A valine on an exposed loop sits at the heart of this binding site, where two loops of a nanobody converge. The target is a PH domain-containing protein from Poales.

Target sequence: MDGYHHHHHHHGGSGGGGYVTPGYAPPGARYDGGLPPQPTVRIFCKANENYSLAVRDGHVVLATANPNDDYQHWIKDMRHSTSVKDEEGYPAFALINKVTGQALKHSLGQSHPVRAVPYNPQVLDESVLWTESRDVGHGFRCIRMVNNIYLNFDAFHGDKDHGGVHDGTSLVLWKWCEGDNQRWKIERTTWWRFYSDLSPSMACYYMYAAAAALPE

Starting nanobody: QVQLQESGGGLVQAGESLRLSCAASGGTSSIQAMGWFRQAPGKEREFVASIWVLIGSTYAMDFVKGRFTISRDNSKNTLYLQMNSLKPEDTAVYYCAAMLISGDIRKPENYDYWGQGTQVTVSS

Modelled complex:
């Protein structure tokens, strides 16, 4: 019984996540002259999941959830995730608006709005890098500054004492206060609807690319 | 100044393919996005597909998904549009465009530089 081959130099697939060209294509996948659209994520706050993070008029807000509103779609850019981690060891990522190409940037501090700014992935800029915490209940996590995990995403005045999250609620950074307005979920877009008419090899390719764009 | 030169248009039969090219020259390091628009006779200019140059992500309209694919050769500053399964409804002048300041990638008013256009005609 030959159960072991000592050869298998893993080539260290250092490919990236949700970029123009996927970092990996499955065997047998072929399309003439190009690639299908990149997978995206949508971002929800536990305080009210009927709203999703969007860019509106240059501001980062929670908007009435609409999966067909591409301003609510983000590219989770993992190209720095192996080289940049937070102090707890979680991998860093950028969040890029699908429509505007802008990255979410660290605010000026607690209570100040998170901004959307031009993004250059070829330059390491930690001010556009975030990490997800461990699970803080039922699949929700904190989204924190990579270089200061004590400031995290906060739906401004989105707690019940301030009337909850509504259309137009601003995204700010705040210290962790255990509020539902600080608990977030990054959800992949539904891939199987895009892949229903594709060959099996192309469907595998898109599912692989989507997995590479997700945390962990 | 950025200059854009399209090529690859022509007359084809329905079901055939064409590949459009757009060579960018001049101050290309400031380009945030490049893309393709089209204009059929009597219609307004219509967004087709674009790419965020540095990020590499692409955006295409639903009416061309699965048929058209946008790509870019980083070493040549050249944008491509691979158009497969062409239909008579795809007949139009196709324009290459470049965006210097980030904005809604679908809106022609956000693009600062335009090529002269290349005609694509799809006969039935």
């Amino acid at each position: 019984m030959d159960g072991y081959h000592h050869h298998h130099h893993h080539h260290g697939g250092s490919g990236g996540g949700g970029y123009v060209t996927p970092g990996y294509a499955p065997p047998g996948a072929r399309y003439d002259g190009g690639l299908p659209p990149q997978p995206t994520v949508r971002i929800f706050c536990k305080a009210n999941e009927n709203y999703s993070l969007a860019v509106r008029d240059g501001h980062v807000v929670l908007a009435t959830a609409n999966p067909n509103d591409d301003y609510q779609h983000w590219i989770k850019d993992m190209r720095h995730s192996t080289s940049v981690k937070d102090e707890e060891g979680y991998p860093a990522f950028a969040l890029i608006n699908k429509v505007t190409g802008q990255a979410l940037k660290h605010s000026l501090g607690q209570s100040h709005p998170v901004r959307a700014v031009p993004y250059n992935p070829q330059v390491l800029d930690e001010s556009v890098l975030w990490t997800e915490s461990r699970d803080v209940g039922h699949g929700f996590r904190c989204i924190r500054m990579v270089n200061n995990i004590y400031l995290n995403f906060d739906a401004f005045h989105g707690d019940k004492d301030h009337g909850g999250v509504h259309d137009g609620t601003s995204l700010v950074l705040w210290k962790w206060c255990e509020g539902d307005n600080q608990r977030w979920k990054i959800e992949r877009t539904t891939w199987w609807r895009f892949y229903s008419d594709l060959s099996p090899s192309m469907a595998c390719y898109y599912m692989y690319a989507a997995a590479a764009a997700l945390p962990e | 100044q950025v200059q854009l030169q399209e090529s690859g248009g022509g007359l084809v039969q329905a079901g055939e393919s064409l590949r459009l090219s757009c060579a960018a020259s001049g101050g290309t390091s400031s380009i945030q996005a490049m893309g393709w628009f089209r204009q059929a006779p009597g219609k307004e200019r219509e967004f087709v597909a674009s790419i965020w140059v540095l990020i590499g992500s692409t955006y295409a309209m639903d009416f061309v998904k699965g048929r058209f694919t946008i790509s870019r050769d980083n070493s040549k500053n050249t944008l491509y549009l691979q158009m497969n399964s062409l239909k008579p409804e795809d007949t139009a002048v196709y324009y290459c465009a470049a965006m210097l300041i980030s904005g809604d990638i679908r809106k022609p008013e956000n693009y600062d530089y335009w090529g002269q256009g290349t005609q694509v005609t799809v006969s039935s």

Every structure and binding outcome here is computed, and nothing is measured. Numbering is sequential along each chain and follows no antibody scheme.

The valine is target Val99, approached by binder Trp52 in CDR2 and by Asp104 and Ile105 in CDR3. Each trial edits the reference, the best binder so far.

What happens with phenylalanine in place of Leu54 in CDR2 and glutamate in place of Ile101 in CDR3?

Prediction: Binding is stronger, and both edits enter the reference. Phe54 keeps leucine's packing against target Asn120 and Pro121, adds Gln122, and makes a backbone hydrogen bond to Arg79. Position 101 has no stable contact before or after, so the larger ring is the likelier cause, though it is not tested alone.

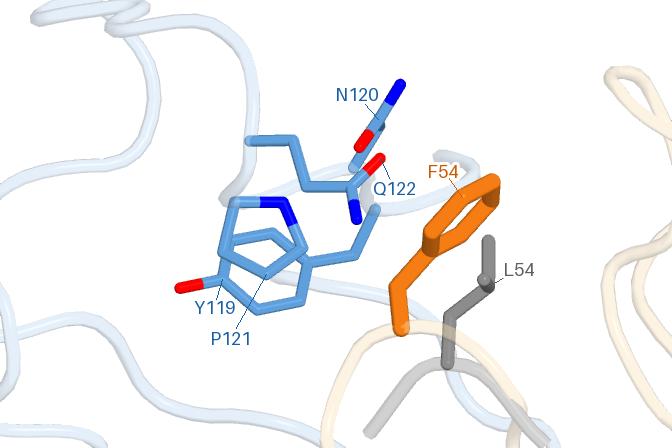
Phenylalanine (orange) in place of Leu54 (gray), beside target Tyr119, Asn120, Pro121 and Gln122 (blue). In every panel, a dashed line is a polar contact in that particular model; the text counts only contacts that most of the models share.

How does CDR3 take valine in place of Ile105 and tyrosine in place of Arg106?

Prediction: The variant scores far below the reference. Val105 keeps the backbone hydrogen bond to target Val99, and Tyr106 rests against target Tyr71 and Val99, which arginine only grazed. The binder shifts and its Phe54 leaves target Asn120, but the contacts hardly explain so large a drop.

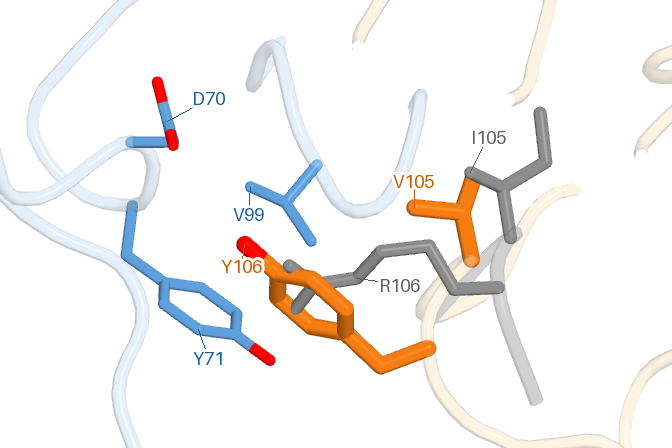
Valine in place of Ile105 and tyrosine in place of Arg106, near target Asp70, Tyr71 and Val99.

What about tyrosine in place of Phe54 and valine in place of Gly56, both in CDR2?

Prediction: Affinity is essentially unchanged, so the reference stays. Tyr54 gains a hydrogen bond to target Gln122, while Val56 loses glycine's backbone bond to target Gln38. Gain and loss may cancel.

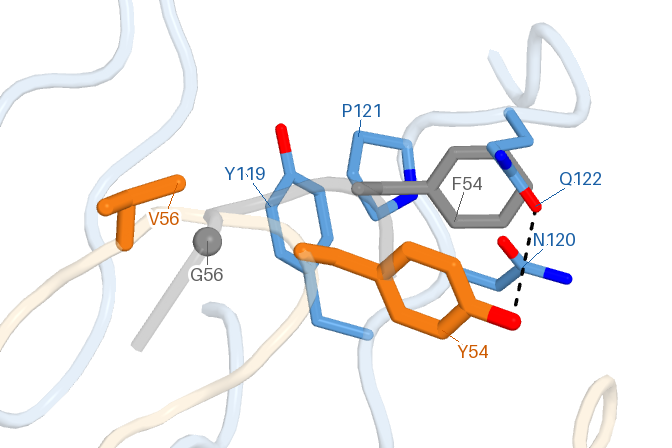
Tyrosine in place of Phe54 and valine in place of Gly56, with target Tyr119 through Gln122.

What follows from threonine in place of Val53 in CDR2 and aspartate in place of Gly103 in CDR3?

Prediction: The modelled interface improves, and both edits are kept. Where glycine only brushed the target, Asp103 pairs backbone to backbone with target Thr100, and binder Ser102 gains a backbone hydrogen bond to target Gln102. Position 53 makes no lasting contact either way. CDR3 seems better seated, although either edit could be responsible.

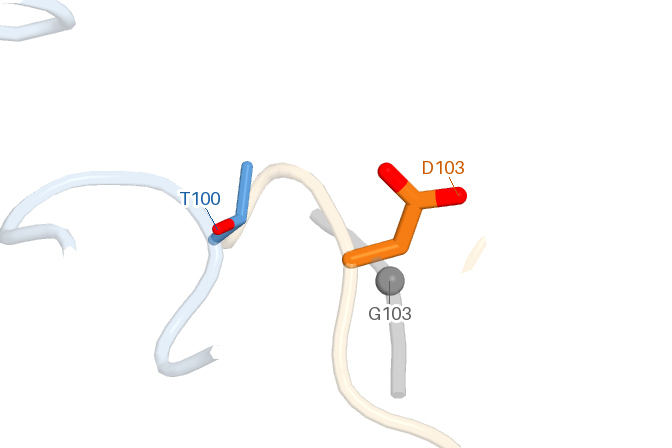
Aspartate in place of Gly103, beside target Thr100.

How does the binder fare with phenylalanine in place of Ile55 in CDR2 and aspartate in place of Arg106?

Prediction: Binding is much weaker than for the reference. Phe55 adds target Asp77 and Ile96 to isoleucine's partners, Ile75 and Tyr119. However, Asp106 loses arginine's light touch on the target, and binder Lys65, in the framework, loses its salt bridge to target Asp197. Extra local packing may come at the expense of the overall fit.

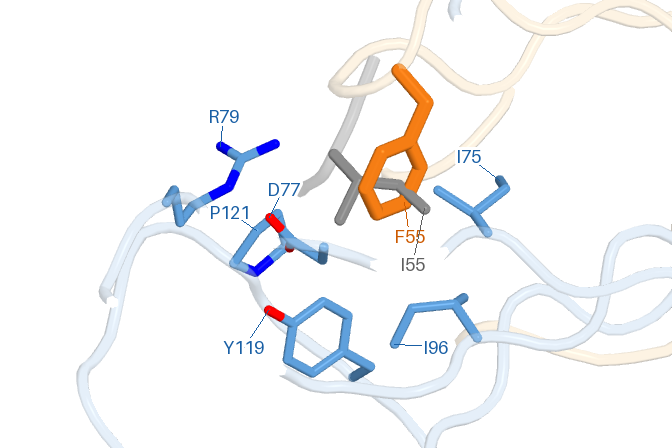
Phenylalanine in place of Ile55, among target Ile75, Asp77, Ile96 and Tyr119.

What if CDR3 carries leucine in place of Asp103 and lysine in place of Arg106?

Prediction: Affinity decreases sharply, and neither edit is kept. Leu103 retains the backbone bond to target Thr100, and lysine is as peripheral as arginine. Binder Ile55 loses its packing on target Tyr119, and binder Asp104 its packing on target Val99, but other contacts form, leaving the cause unclear.

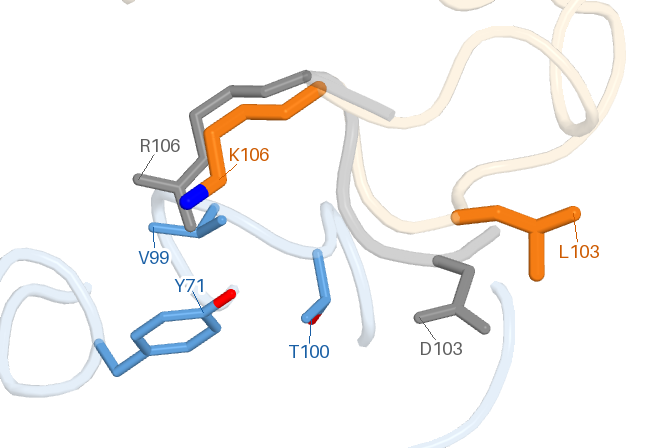
Leucine in place of Asp103 and lysine in place of Arg106, near target Tyr71, Val99 and Thr100.

What does glutamate in place of Tyr59 do in CDR2?

Prediction: The modelled interface deteriorates badly, and the reference stands. Tyrosine lay against target Asp70 and Lys98 and hydrogen-bonded to Asp70. Glutamate forms a salt bridge with that lysine but puts negative charge beside the aspartate. Repulsion and the lost hydrogen bond probably outweigh the new attraction.

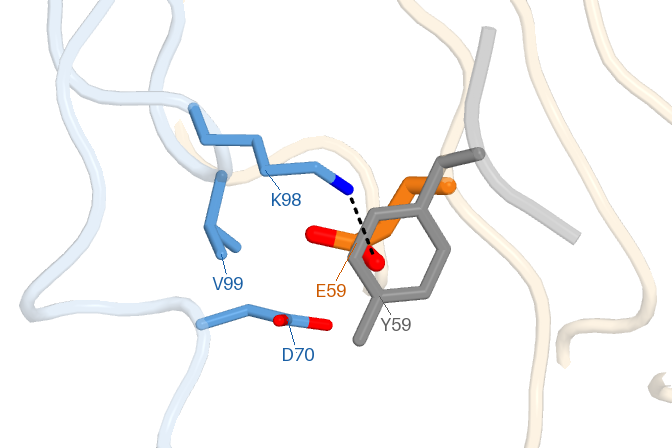
Glutamate in place of Tyr59, beside target Asp70, Lys98 and Val99.

What comes of valine in place of Ile55 together with valine in place of Asp104?

Prediction: This pair scores far below the reference. The shorter Val55 only skims target Ile75 and no longer packs against Tyr119. Val104 cannot make aspartate's hydrogen bond to target Tyr71, and the salt bridge to target Asp197 also disappears. Either edit could account for the decline.

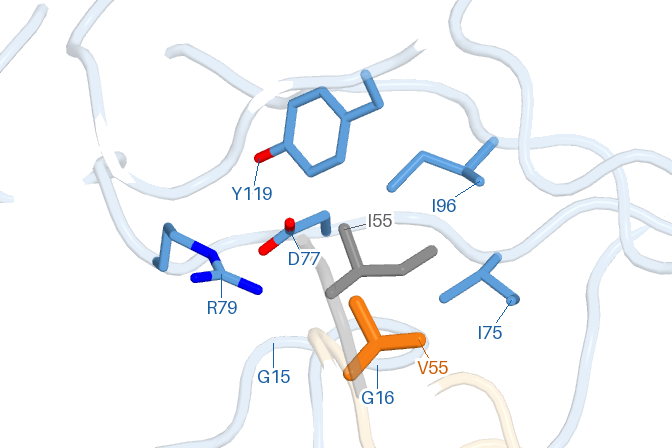
Valine in place of Ile55, with target Ile75, Asp77, Arg79 and Tyr119.

How does CDR3 respond to aspartate in place of Ser102?

Prediction: Binding is far weaker, so serine stays. Its backbone hydrogen-bonded to target Gln102, whereas the variant cannot be placed reliably on the target. A larger, charged side chain may not fit so near the target's chain.

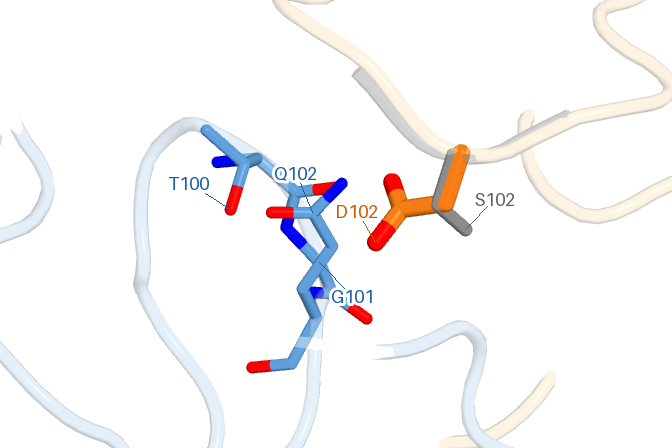
Aspartate in place of Ser102, overlaid on the reference pose beside target Thr100, Gly101 and Gln102.

What is the effect of lysine in place of Tyr59 and phenylalanine in place of Ile105?

Prediction: Affinity decreases steeply, and both edits are dropped. No dependable binding arrangement emerges, so the fate of the hydrogen bonds to target Asp70 and Val99 is unknown. Lysine might suit target Asp70 yet repel neighbouring Lys98, or the new ring might crowd CDR3.

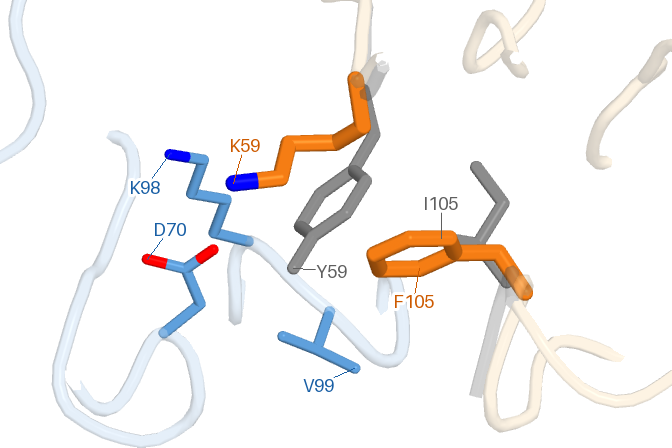
Lysine in place of Tyr59 and phenylalanine in place of Ile105, overlaid on the reference pose near target Asp70, Lys98 and Val99.

What happens in CDR1 with serine in place of Gln32?

Prediction: Affinity increases, and this design becomes the reference. Glutamine grazed target Tyr119, while serine has no stable partner. As the binder shifts, its Phe54 reaches target Ile96, its Glu101 meets target Pro118, and its Ser102 bonds to the backbone of target Gly101, though some packing elsewhere is lost. The smaller side chain probably helps indirectly, letting the other loops settle.

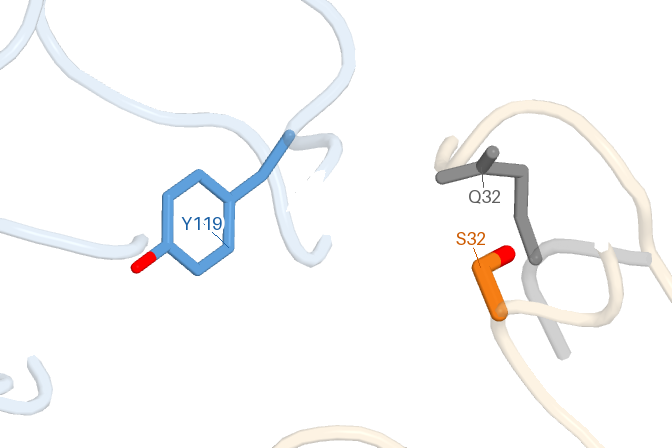
Serine in place of Gln32, near target Tyr119.

What about arginine in place of Tyr59 and asparagine in place of Ser102?

Prediction: The design scores far below the reference, and its position on the target is uncertain. Ser102 in the reference now hydrogen-bonds to the backbones of target Gly101 and Tyr119, a fit that asparagine may be too large to copy. The tyrosine that bonded to target Asp70 is also gone, so the blame cannot be divided.

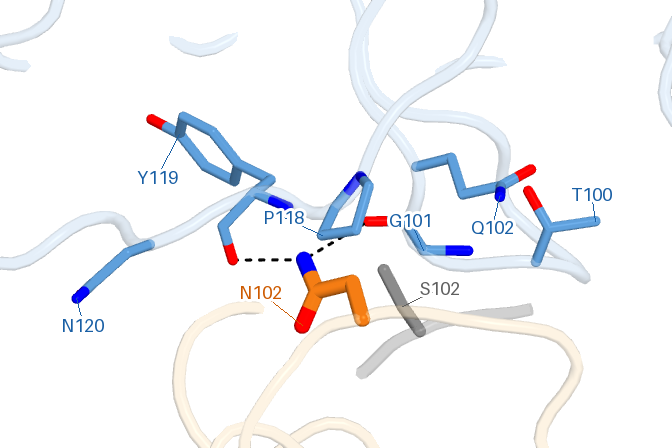
Asparagine in place of Ser102, among target Gly101, Gln102, Pro118 and Tyr119.

And valine in place of Ser102, on its own?

Prediction: Binding is much weaker, leaving the reference unchanged. There is no trustworthy pose to inspect, but valine is branched and lacks the hydroxyl that serine offers the target backbone. Together with the aspartate and asparagine variants, this suggests a need for both small size and polarity.

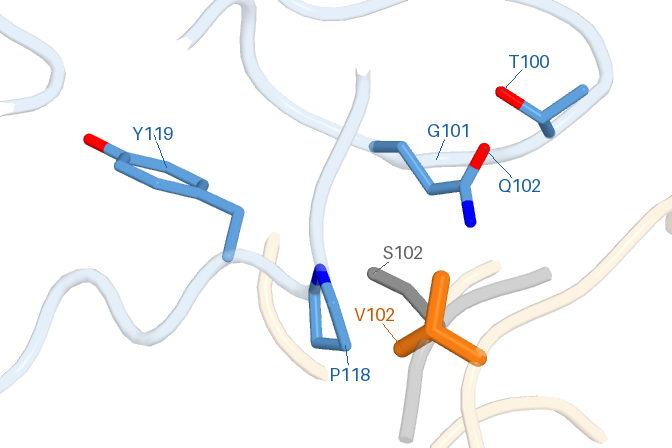
Valine in place of Ser102, among target Thr100, Gly101, Gln102 and Tyr119.

What results from glutamine in place of Ser32 and leucine in place of Phe54, restoring the starting residues?

Prediction: The modelled interface deteriorates, and neither edit is kept. Leu54 touches target Pro121 and Gln122 but gives up phenylalanine's contacts with Arg79, Ile96, Gly101 and Tyr119. Gln32 again brushes target Tyr119, to which binder Ser102 loses its hydrogen bond. This agrees with the earlier benefit of Ser32 without isolating the role of Phe54.

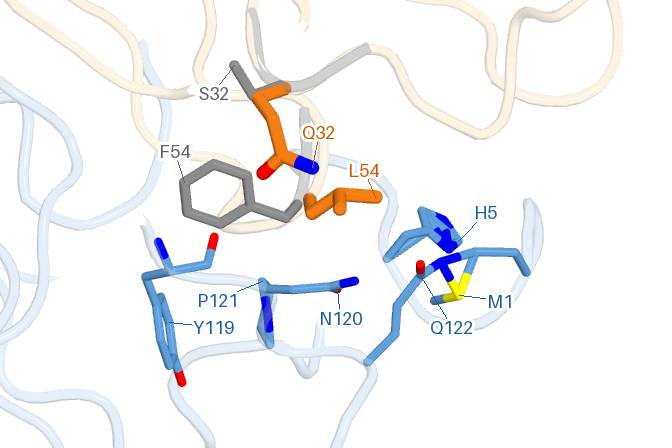
Glutamine in place of Ser32 and leucine in place of Phe54, with the reference overlaid on the new pose near target Tyr119 through Gln122.

How does CDR3 fare with leucine in place of Asp104?

Prediction: Affinity decreases greatly, and aspartate stays. Leucine's side chain cannot reproduce the hydrogen bond to target Tyr71, and the variant finds no convincing pose. As with valine here, losing that polar contact is a plausible cause.

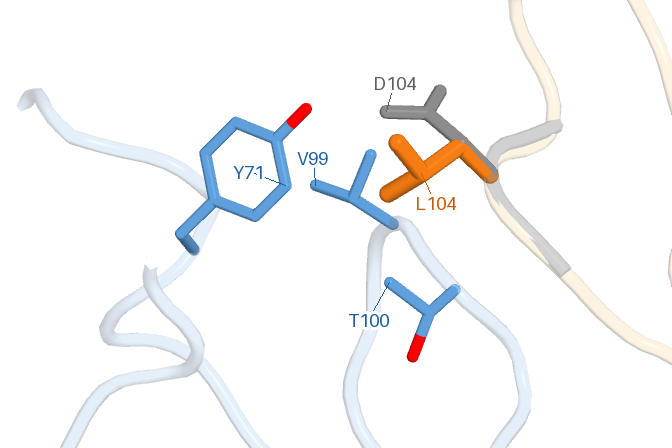
Leucine in place of Asp104, overlaid on the reference pose beside target Tyr71, Val99 and Thr100.

The best design carries Ser32, Thr53, Phe54, Glu101 and Asp103. Its interface is modelled with confidence, and its predicted binding is far stronger than at the start.

Final nanobody: QVQLQESGGGLVQAGESLRLSCAASGGTSSISAMGWFRQAPGKEREFVASIWTFIGSTYAMDFVKGRFTISRDNSKNTLYLQMNSLKPEDTAVYYCAAMLESDDIRKPENYDYWGQGTQVTVSS

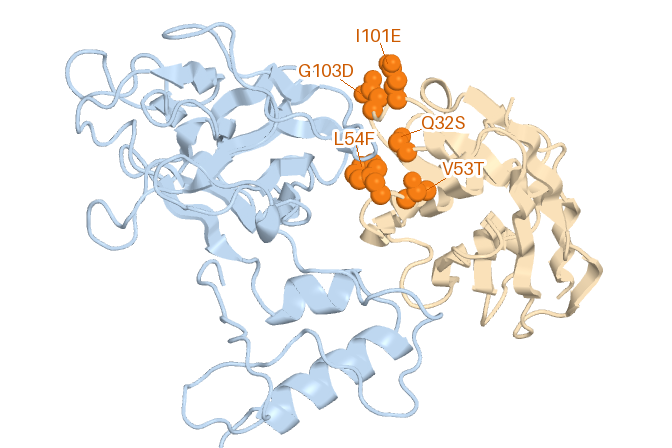
The final complex, with the target pale blue, the binder pale orange and the changed side chains as orange spheres.

The predictions favor a CDR3 that lies along target Val99 through Gln102, held by backbone hydrogen bonds from binder positions 102, 103 and 105. They prefer a small hydroxyl side chain at 102 and aspartate at 104, facing target Tyr71. In CDR2, they favor tyrosine at 59 against target Asp70 and Lys98, an aromatic ring at 54 near target Pro121, and probably isoleucine at 55 against target Ile75. Serine at 32 appears to leave room for this fit. Binder Trp52 and the salt bridge from binder Lys65 to target Asp197 also belong to the interface, though neither is tested directly.

The changes to avoid, by these predictions, are charge at binder position 59, extra bulk at 102 and hydrophobic side chains at 104. Binder Asp103, Ile105 and Arg106 are also best retained, although that evidence comes only from paired edits.